Fitting a nanobody to the enoyl reductase FabL

The site on enoyl-[acyl-carrier-protein] reductase [NADPH] FabL poses a mixed chemical problem. Glycine-rich loops offer backbone groups for hydrogen bonding, while nonpolar side chains lie among lysines and acidic residues. A binder has to cover the greasy surfaces without stranding the polar groups beside them.

The target sequence is: MTTHTLEGKNVLIAGGGKNLGGLVARQVAEAGANVAIHYNSESSRPDAEETLAAVEAAGVKGVLLTGDLTQPANVEKLFADAASALGPIDIAFNTVGKVLRKPIVETTEEEFDEMFAVNAKAAYFFIKEAGKNLADNGKIVTMATSLLAAFTDGYSTYAGGKAPVEHFTRAAAKEYAERGISVVTLAPGPMDTPFLYGQETPERVEFLKSQAMGDQLTKIEDIAPIVRFLTTDGWWITGQTIFPNGGFSTR

The starting binder, a nanobody of 118 residues, is: QVQLQESGGGLVQAGGSLRLSCAASAAIYRNYVMGWYRQAPGKERAAAAAAGSDGNTYAADSVKGRFTISRDNAKNTVYLQMNSLKPEDTAVYYCAADSFDYSDVSYWGQGTQVTVSS

The two are predicted to dock like this:
Amino acid sequence: MTTHTLEGKNVLIAGGGKNLGGLVARQVAEAGANVAIHYNSESSRPDAEETLAAVEAAGVKGVLLTGDLTQPANVEKLFADAASALGPIDIAFNTVGKVLRKPIVETTEEEFDEMFAVNAKAAYFFIKEAGKNLADNGKIVTMATSLLAAFTDGYSTYAGGKAPVEHFTRAAAKEYAERGISVVTLAPGPMDTPFLYGQETPERVEFLKSQAMGDQLTKIEDIAPIVRFLTTDGWWITGQTIFPNGGFSTR
Amino acid sequence: QVQLQESGGGLVQAGGSLRLSCAASAAIYRNYVMGWYRQAPGKERAAAAAAGSDGNTYAADSVKGRFTISRDNAKNTVYLQMNSLKPEDTAVYYCAADSFDYSDVSYWGQGTQVTVSS
């Protein structure tokens, strides 16, 4: 019988100050977990402080941590500081990412490097440090995109930068199996966010909606409960990439 | 590293107008959805308006019809024209460059105060 529950566990969330990471932080805290909330820079601190307040209001311990995770030394420090503040980390969740829509022929080397640093390199070293630092029988959750299994114009570096994460997950699940550490990637569809509606034409938005159940985009409220499930009853799901996208794509 | 810089906030009477400006580096301006968040006293920071590089725009229901966002590509600058201002529009307004997915906002400005008096 599995005993994977959140009560008393220590959860580290990279990009945990707002949006999906912030919602997961609040939900795991409501389930009794202590939360280390990472945010990238001081300009994000106000949102992280709101999330911290909600975590603490749930009656658990919270801590704010910061740093640019494209630098491996900062990823190492993140795990050390989280463990120092909360004790051994049981669950690590990485939401850090970046989207760029741009034709291949117009993409600069600098844009390519930045996309891979944020989406691939930061994820790799997050998984490395989680493997070094997580308690036995822990969980690592990372994020990719449904564009691994679907196509939309202009996302070559986004889909390309997220594609390695699926394979990092496969490797880490095997390497960490002896310690009972479960490793999974989530790849959501197009997100229902205010800035999506600034990015895409009304016609494109309706097309994206039409590809999913109920003519809807994916919401963070659709994803956060899945993260919670994967860290508890879903612990047996490891080495996999899961596409919670309302049927936007199939695999 | 200053990547987004707002200007144009201030005090204005109800019914009045203000225009906010946000100057961005060329790389950020061209490669992100640019827009504005606002944080009213005691509330969480929320999106107010956004404009993509292809000319599409978004405005939140609470400001639709009153706020207009525009871009000046020559100056890498985004403007928020705020008309028919109400006391409830009082907030700190933040320029943002956003990836429009599950992740955090990629770049924030420092914020500029807008106060609408009765």

All structures and binding effects here are a model's predictions, presumably reasonable but never measured. Numbering runs sequentially along each chain and follows no antibody convention.

How would you characterise the effect of Y58->F in the binder's CDR2 together with Y102->A in CDR3? Predicted binding is greatly impaired, so the starting design stays. Y58 rests against target P194 and Y197. Y102 lies against target L20, M143 and P188 and hydrogen bonds to K162 and the A144 backbone. The mutant cannot be placed reliably on the target. Losing the well-connected Y102 side chain is a plausible cause, though the two replacements are not separated.

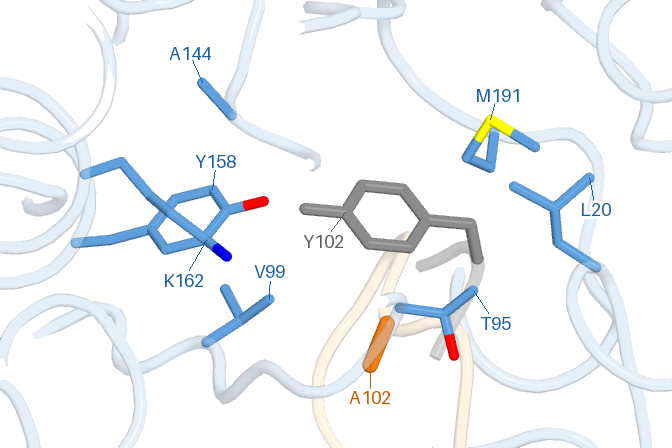
Y102->A, with the mutant laid onto the earlier design's pose, shows the old side chain in gray, the new in orange, and target residues including L20, A144 and K162 in blue. Dashes in these pictures mark polar contacts in a single prediction; the text counts only contacts that most of the models share.

Is the binder improved by Y58->W with V105->Y in CDR3? It appears so in the model, and both are carried forward. W58 keeps the contacts with target P194 and Y197. V105 only grazes target N19, whereas Y105 reaches N40, K98 and V118. Binder N56 also gains hydrogen bonds to the target backbone, and one salt bridge forms elsewhere as another breaks. The larger side chains may cover more surface, but neither can be credited alone.

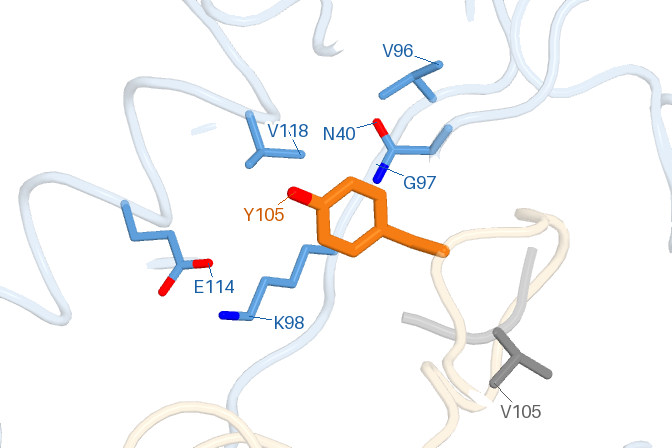
V105->Y is shown with target N40, K98 and V118.

Does N31->T in CDR1 make a better binder? Yes, by prediction, and it joins the best design so far. Like asparagine, threonine sits against target E111, but it adds a hydrogen bond to target K98. Its short, branched side chain probably holds a hydroxyl at a convenient distance from the lysine.

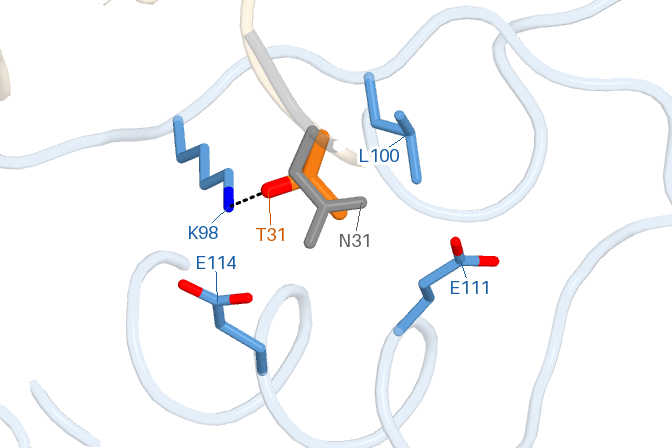
N31->T is shown with target K98, L100, E111 and E114.

Would you rate Y102->D with D104->P, both in CDR3, as positive, negative or null for affinity? Strongly negative, the model suggests, and the pair is dropped. Before the change, Y102 lies among nonpolar target residues, and D104 touches target G15 and K18 and hydrogen bonds to the G17 backbone. Afterwards no dependable arrangement emerges. Aspartate may be costly to bury and proline may distort the loop, so either could be responsible.

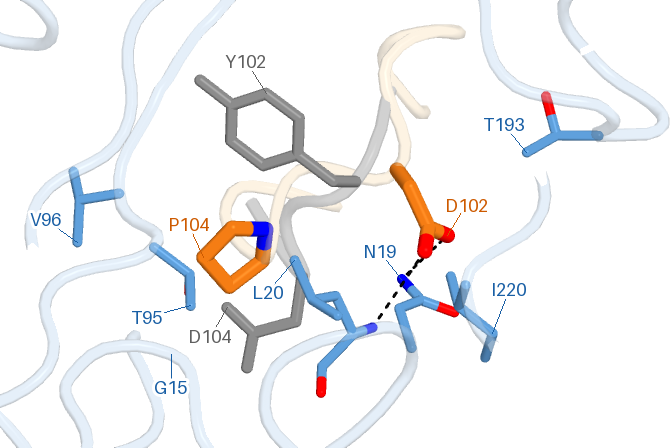
Y102->D and D104->P are shown with target G15, N19, L20 and T95.

Could T31->K weaken the interaction with the target? Yes, it is predicted to weaken it greatly, and T31 stays. Threonine hydrogen bonds to target K98 and touches E111, while the lysine mutant has no trustworthy bound position. Although E111 offers an opposite charge, a long cationic side chain may be crowded here or repelled by K98.

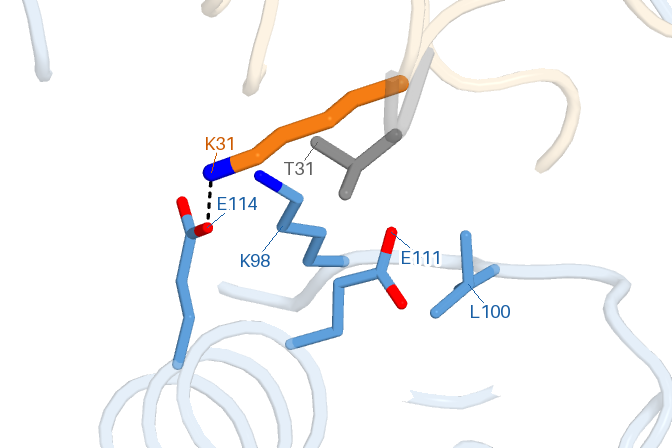
T31->K is shown with target K98, L100, E111 and E114.

What is the binding outcome of Y105->L? Computed binding improves, and leucine is kept. It still meets target N40 and K98 but gives up the tyrosine's contact with V118. An aromatic ring therefore seems unnecessary, although the contacts do not explain why leucine does better.

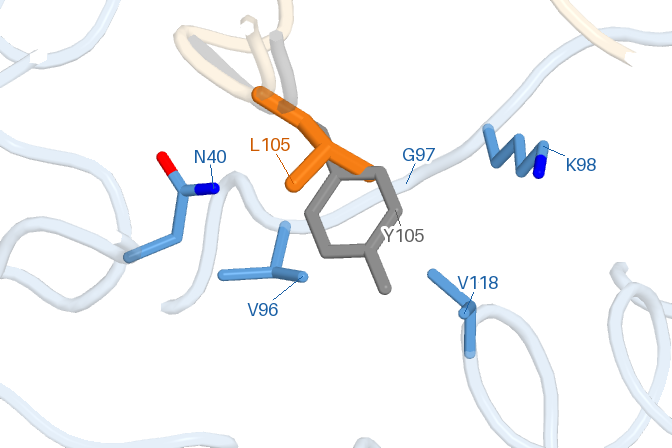
Y105->L is shown with target N40, K98 and V118.

Is the binder improved by T31->I with Y102->G? It appears not; predicted binding worsens sharply, and neither is kept. I31 touches target K98, L100, E111 and E114 but lacks threonine's hydrogen bond. G102 retains only the backbone hydrogen bond with target L20, losing all that the ring and hydroxyl supply. An emptied pocket is a likely cost, though I31 may contribute.

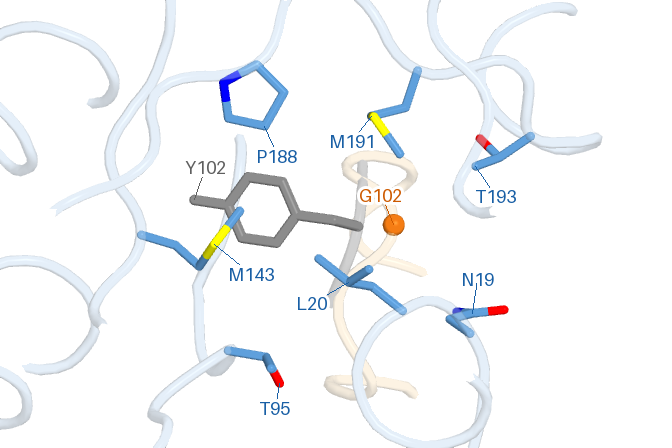
Y102->G is shown with target L20, M143, P188 and M191.

Does A96->N, at the start of CDR3, make a better binder? No, a far worse one in the model, so alanine stays. Its methyl group sits against target F195, which asparagine hardly touches. Binder G52 and N56 also lose hydrogen bonds to the target backbone at G198 and Y197. A larger, polar group seems to suit this aromatic surface poorly and to unsettle CDR2 nearby.

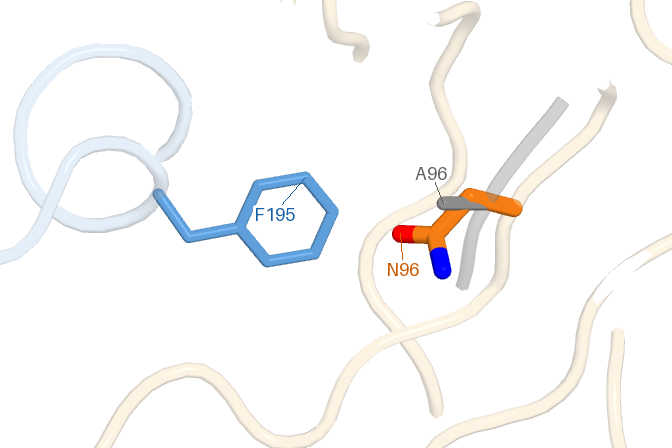
A96->N is shown with target F195.

Is Y102->Q with Y107->H, at the end of CDR3, positive, negative or null for affinity? The prediction is strongly negative, and both are discarded. Q102 keeps the backbone bond with target L20 and touches N19, M191, T193 and I220, but loses M143, P188 and the hydrogen bonds to A144 and K162. H107 only brushes target S41, against which tyrosine rests. Glutamine probably cannot stand in for the ring, though the two effects are entangled.

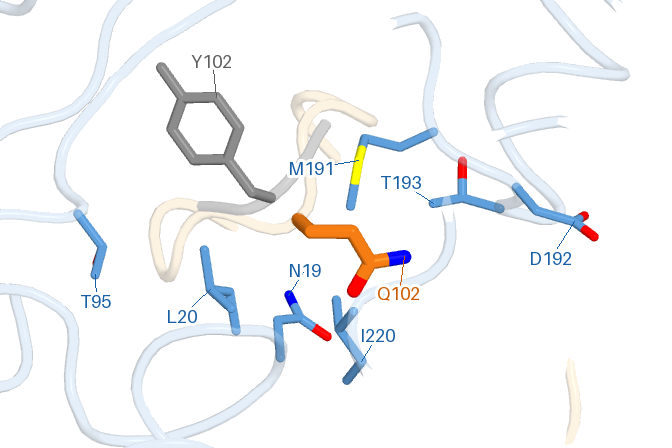
Y102->Q is shown with target N19, L20, M191, T193 and I220.

Could F100->I with L105->M, both in CDR3, weaken the interaction? Unlikely; the pair is expected to strengthen it, and this mutant becomes the best design so far. I100 gives up target Y155 but keeps V99, F195, L196, Q199 and its backbone hydrogen bond to T193. M105 stays against target N40 and exchanges K98 for V118. Both positions remain nonpolar, so a better fit in shape at either one may account for the gain.

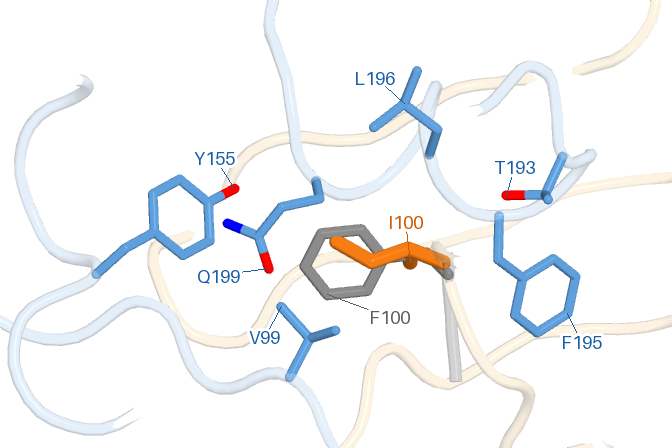
F100->I is shown with target V99, Y155, F195 and L196.

How would you characterise S53->Y in CDR2 with Y102->K? Modelled binding is severely impaired, and neither is retained. S53 scarcely reaches target R101, whereas Y53 touches L100 and Q199 and hydrogen bonds to the V99 backbone. K102 preserves much of the tyrosine's packing and its bond to target A144, but bonds to Y158 in place of K162. The contacts alone hardly explain so large a loss. Burying a positive charge near target K162 is one possible cause.

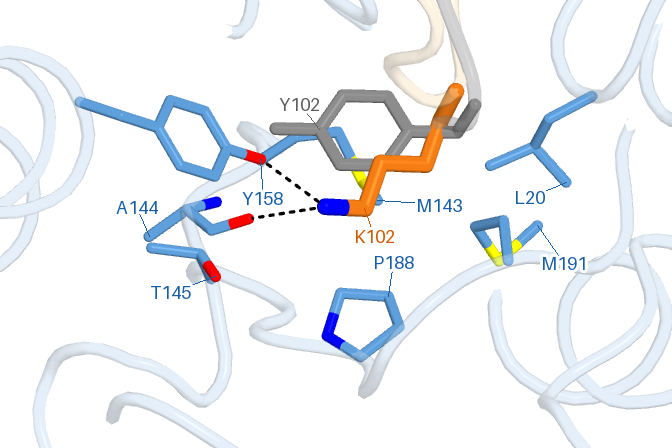
Y102->K is shown with target L20, M143, A144 and Y158.

Is the binder improved by I100->W? It appears not; predicted binding worsens, and isoleucine stays. Tryptophan keeps the same packing partners and adds target L100, but the backbone hydrogen bond to T193 disappears. Binder D101 and D104 also lose their bonds to target Y158 and G17. The bulky ring may nudge the loop out of position.

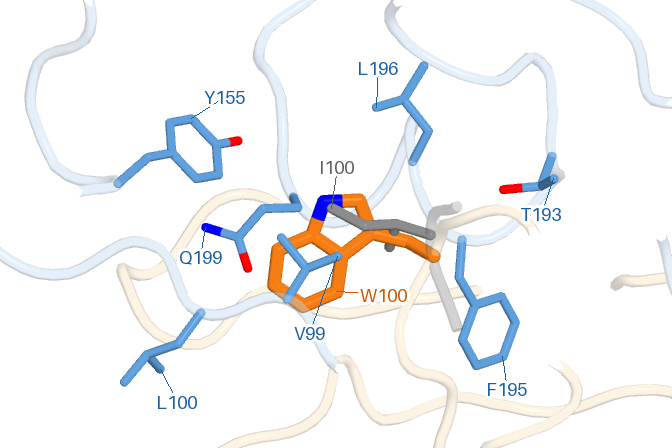
I100->W is shown with target V99, L100, T193 and F195.

Does Y32->H in CDR1 with S103->E in CDR3 make a better binder? No, a worse one by prediction, and the pair is set aside. Y32 leans on target K98, which histidine only skims. E103 keeps serine's backbone bond to target N19 and still touches G97, but no longer hydrogen bonds to the G97 backbone. Either loss could matter.

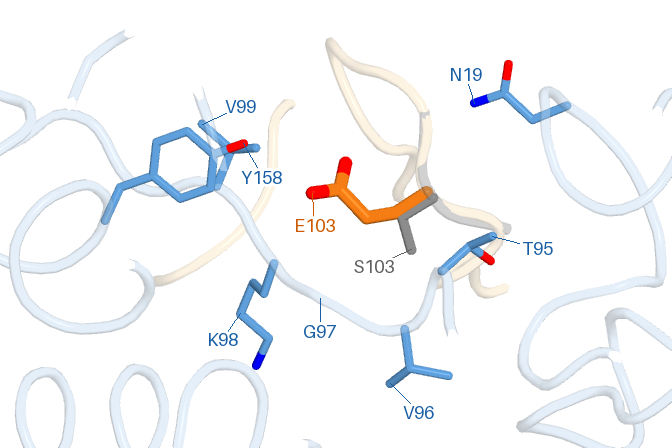
S103->E is shown with target N19, G97 and K98.

Would you rate D101->K in CDR3 as positive, negative or null? Strongly negative for computed affinity, so aspartate remains. D101 touches target V99, hydrogen bonds to Y158 and uses its backbone to bond to N19. Lysine loses both bonds and makes only glancing contact with V99, M191 and T193. Its extra length, its reversed charge or both probably disturb the loop's seating.

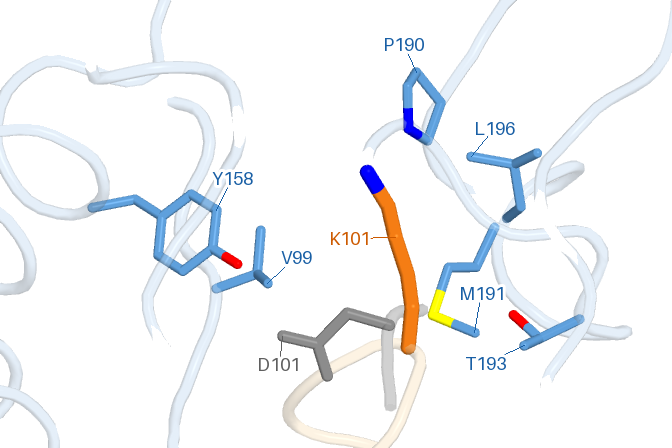
D101->K is shown with target V99, Y158, M191 and T193.

Could S99->E in CDR3 weaken the interaction? Unlikely; predicted binding stays similar, and the replacement is not adopted. Serine has only faint contact with target N19, T193 and F195. Glutamate lies against target K98 and hydrogen bonds to the V99 backbone, but the cost of stripping water from its charge may cancel that gain.

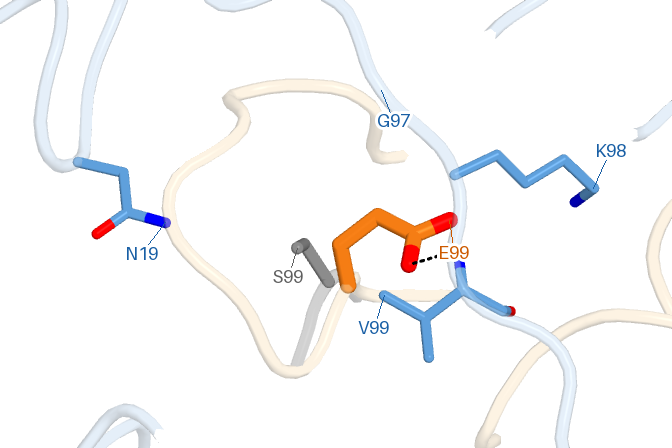
S99->E is shown with target N19, G97, K98 and V99.

The best design overall carries N31->T, Y58->W, F100->I and V105->M, and is predicted to bind far better than the start, with a confidently modelled interface. Its sequence is: QVQLQESGGGLVQAGGSLRLSCAASAAIYRTYVMGWYRQAPGKERAAAAAAGSDGNTWAADSVKGRFTISRDNAKNTVYLQMNSLKPEDTAVYYCAADSIDYSDMSYWGQGTQVTVSS

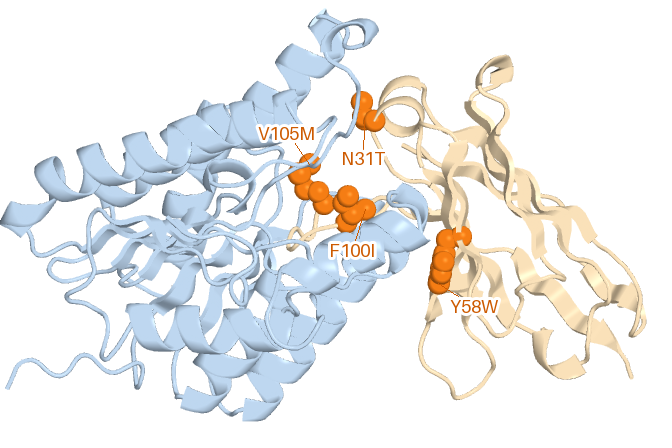
The whole final complex shows the target in pale blue and the binder in pale orange, with side chains that differ from the start as orange spheres.

The predictions favor an interface carried by CDR3. Tyrosine at binder position 102 combines a ring for target L20, M143, P188 and M191 with hydrogen bonds to A144 and K162. Every mutant lacking it fares far worse, although each carries a second replacement. Around it, the favored design keeps binder D101, S103 and D104 for hydrogen bonding, with medium-sized nonpolar side chains at 100 and 105.

Target F195 appears to want nonpolar neighbours, including a small alanine at binder position 96, while binder W58 covers target Y197 and binder T31 offers a hydroxyl to target K98. The predictions argue against lysine at binder positions 31 and 101, asparagine at 96 and tryptophan at 100, and against adding bulk at the expense of the loop's existing hydrogen bonds.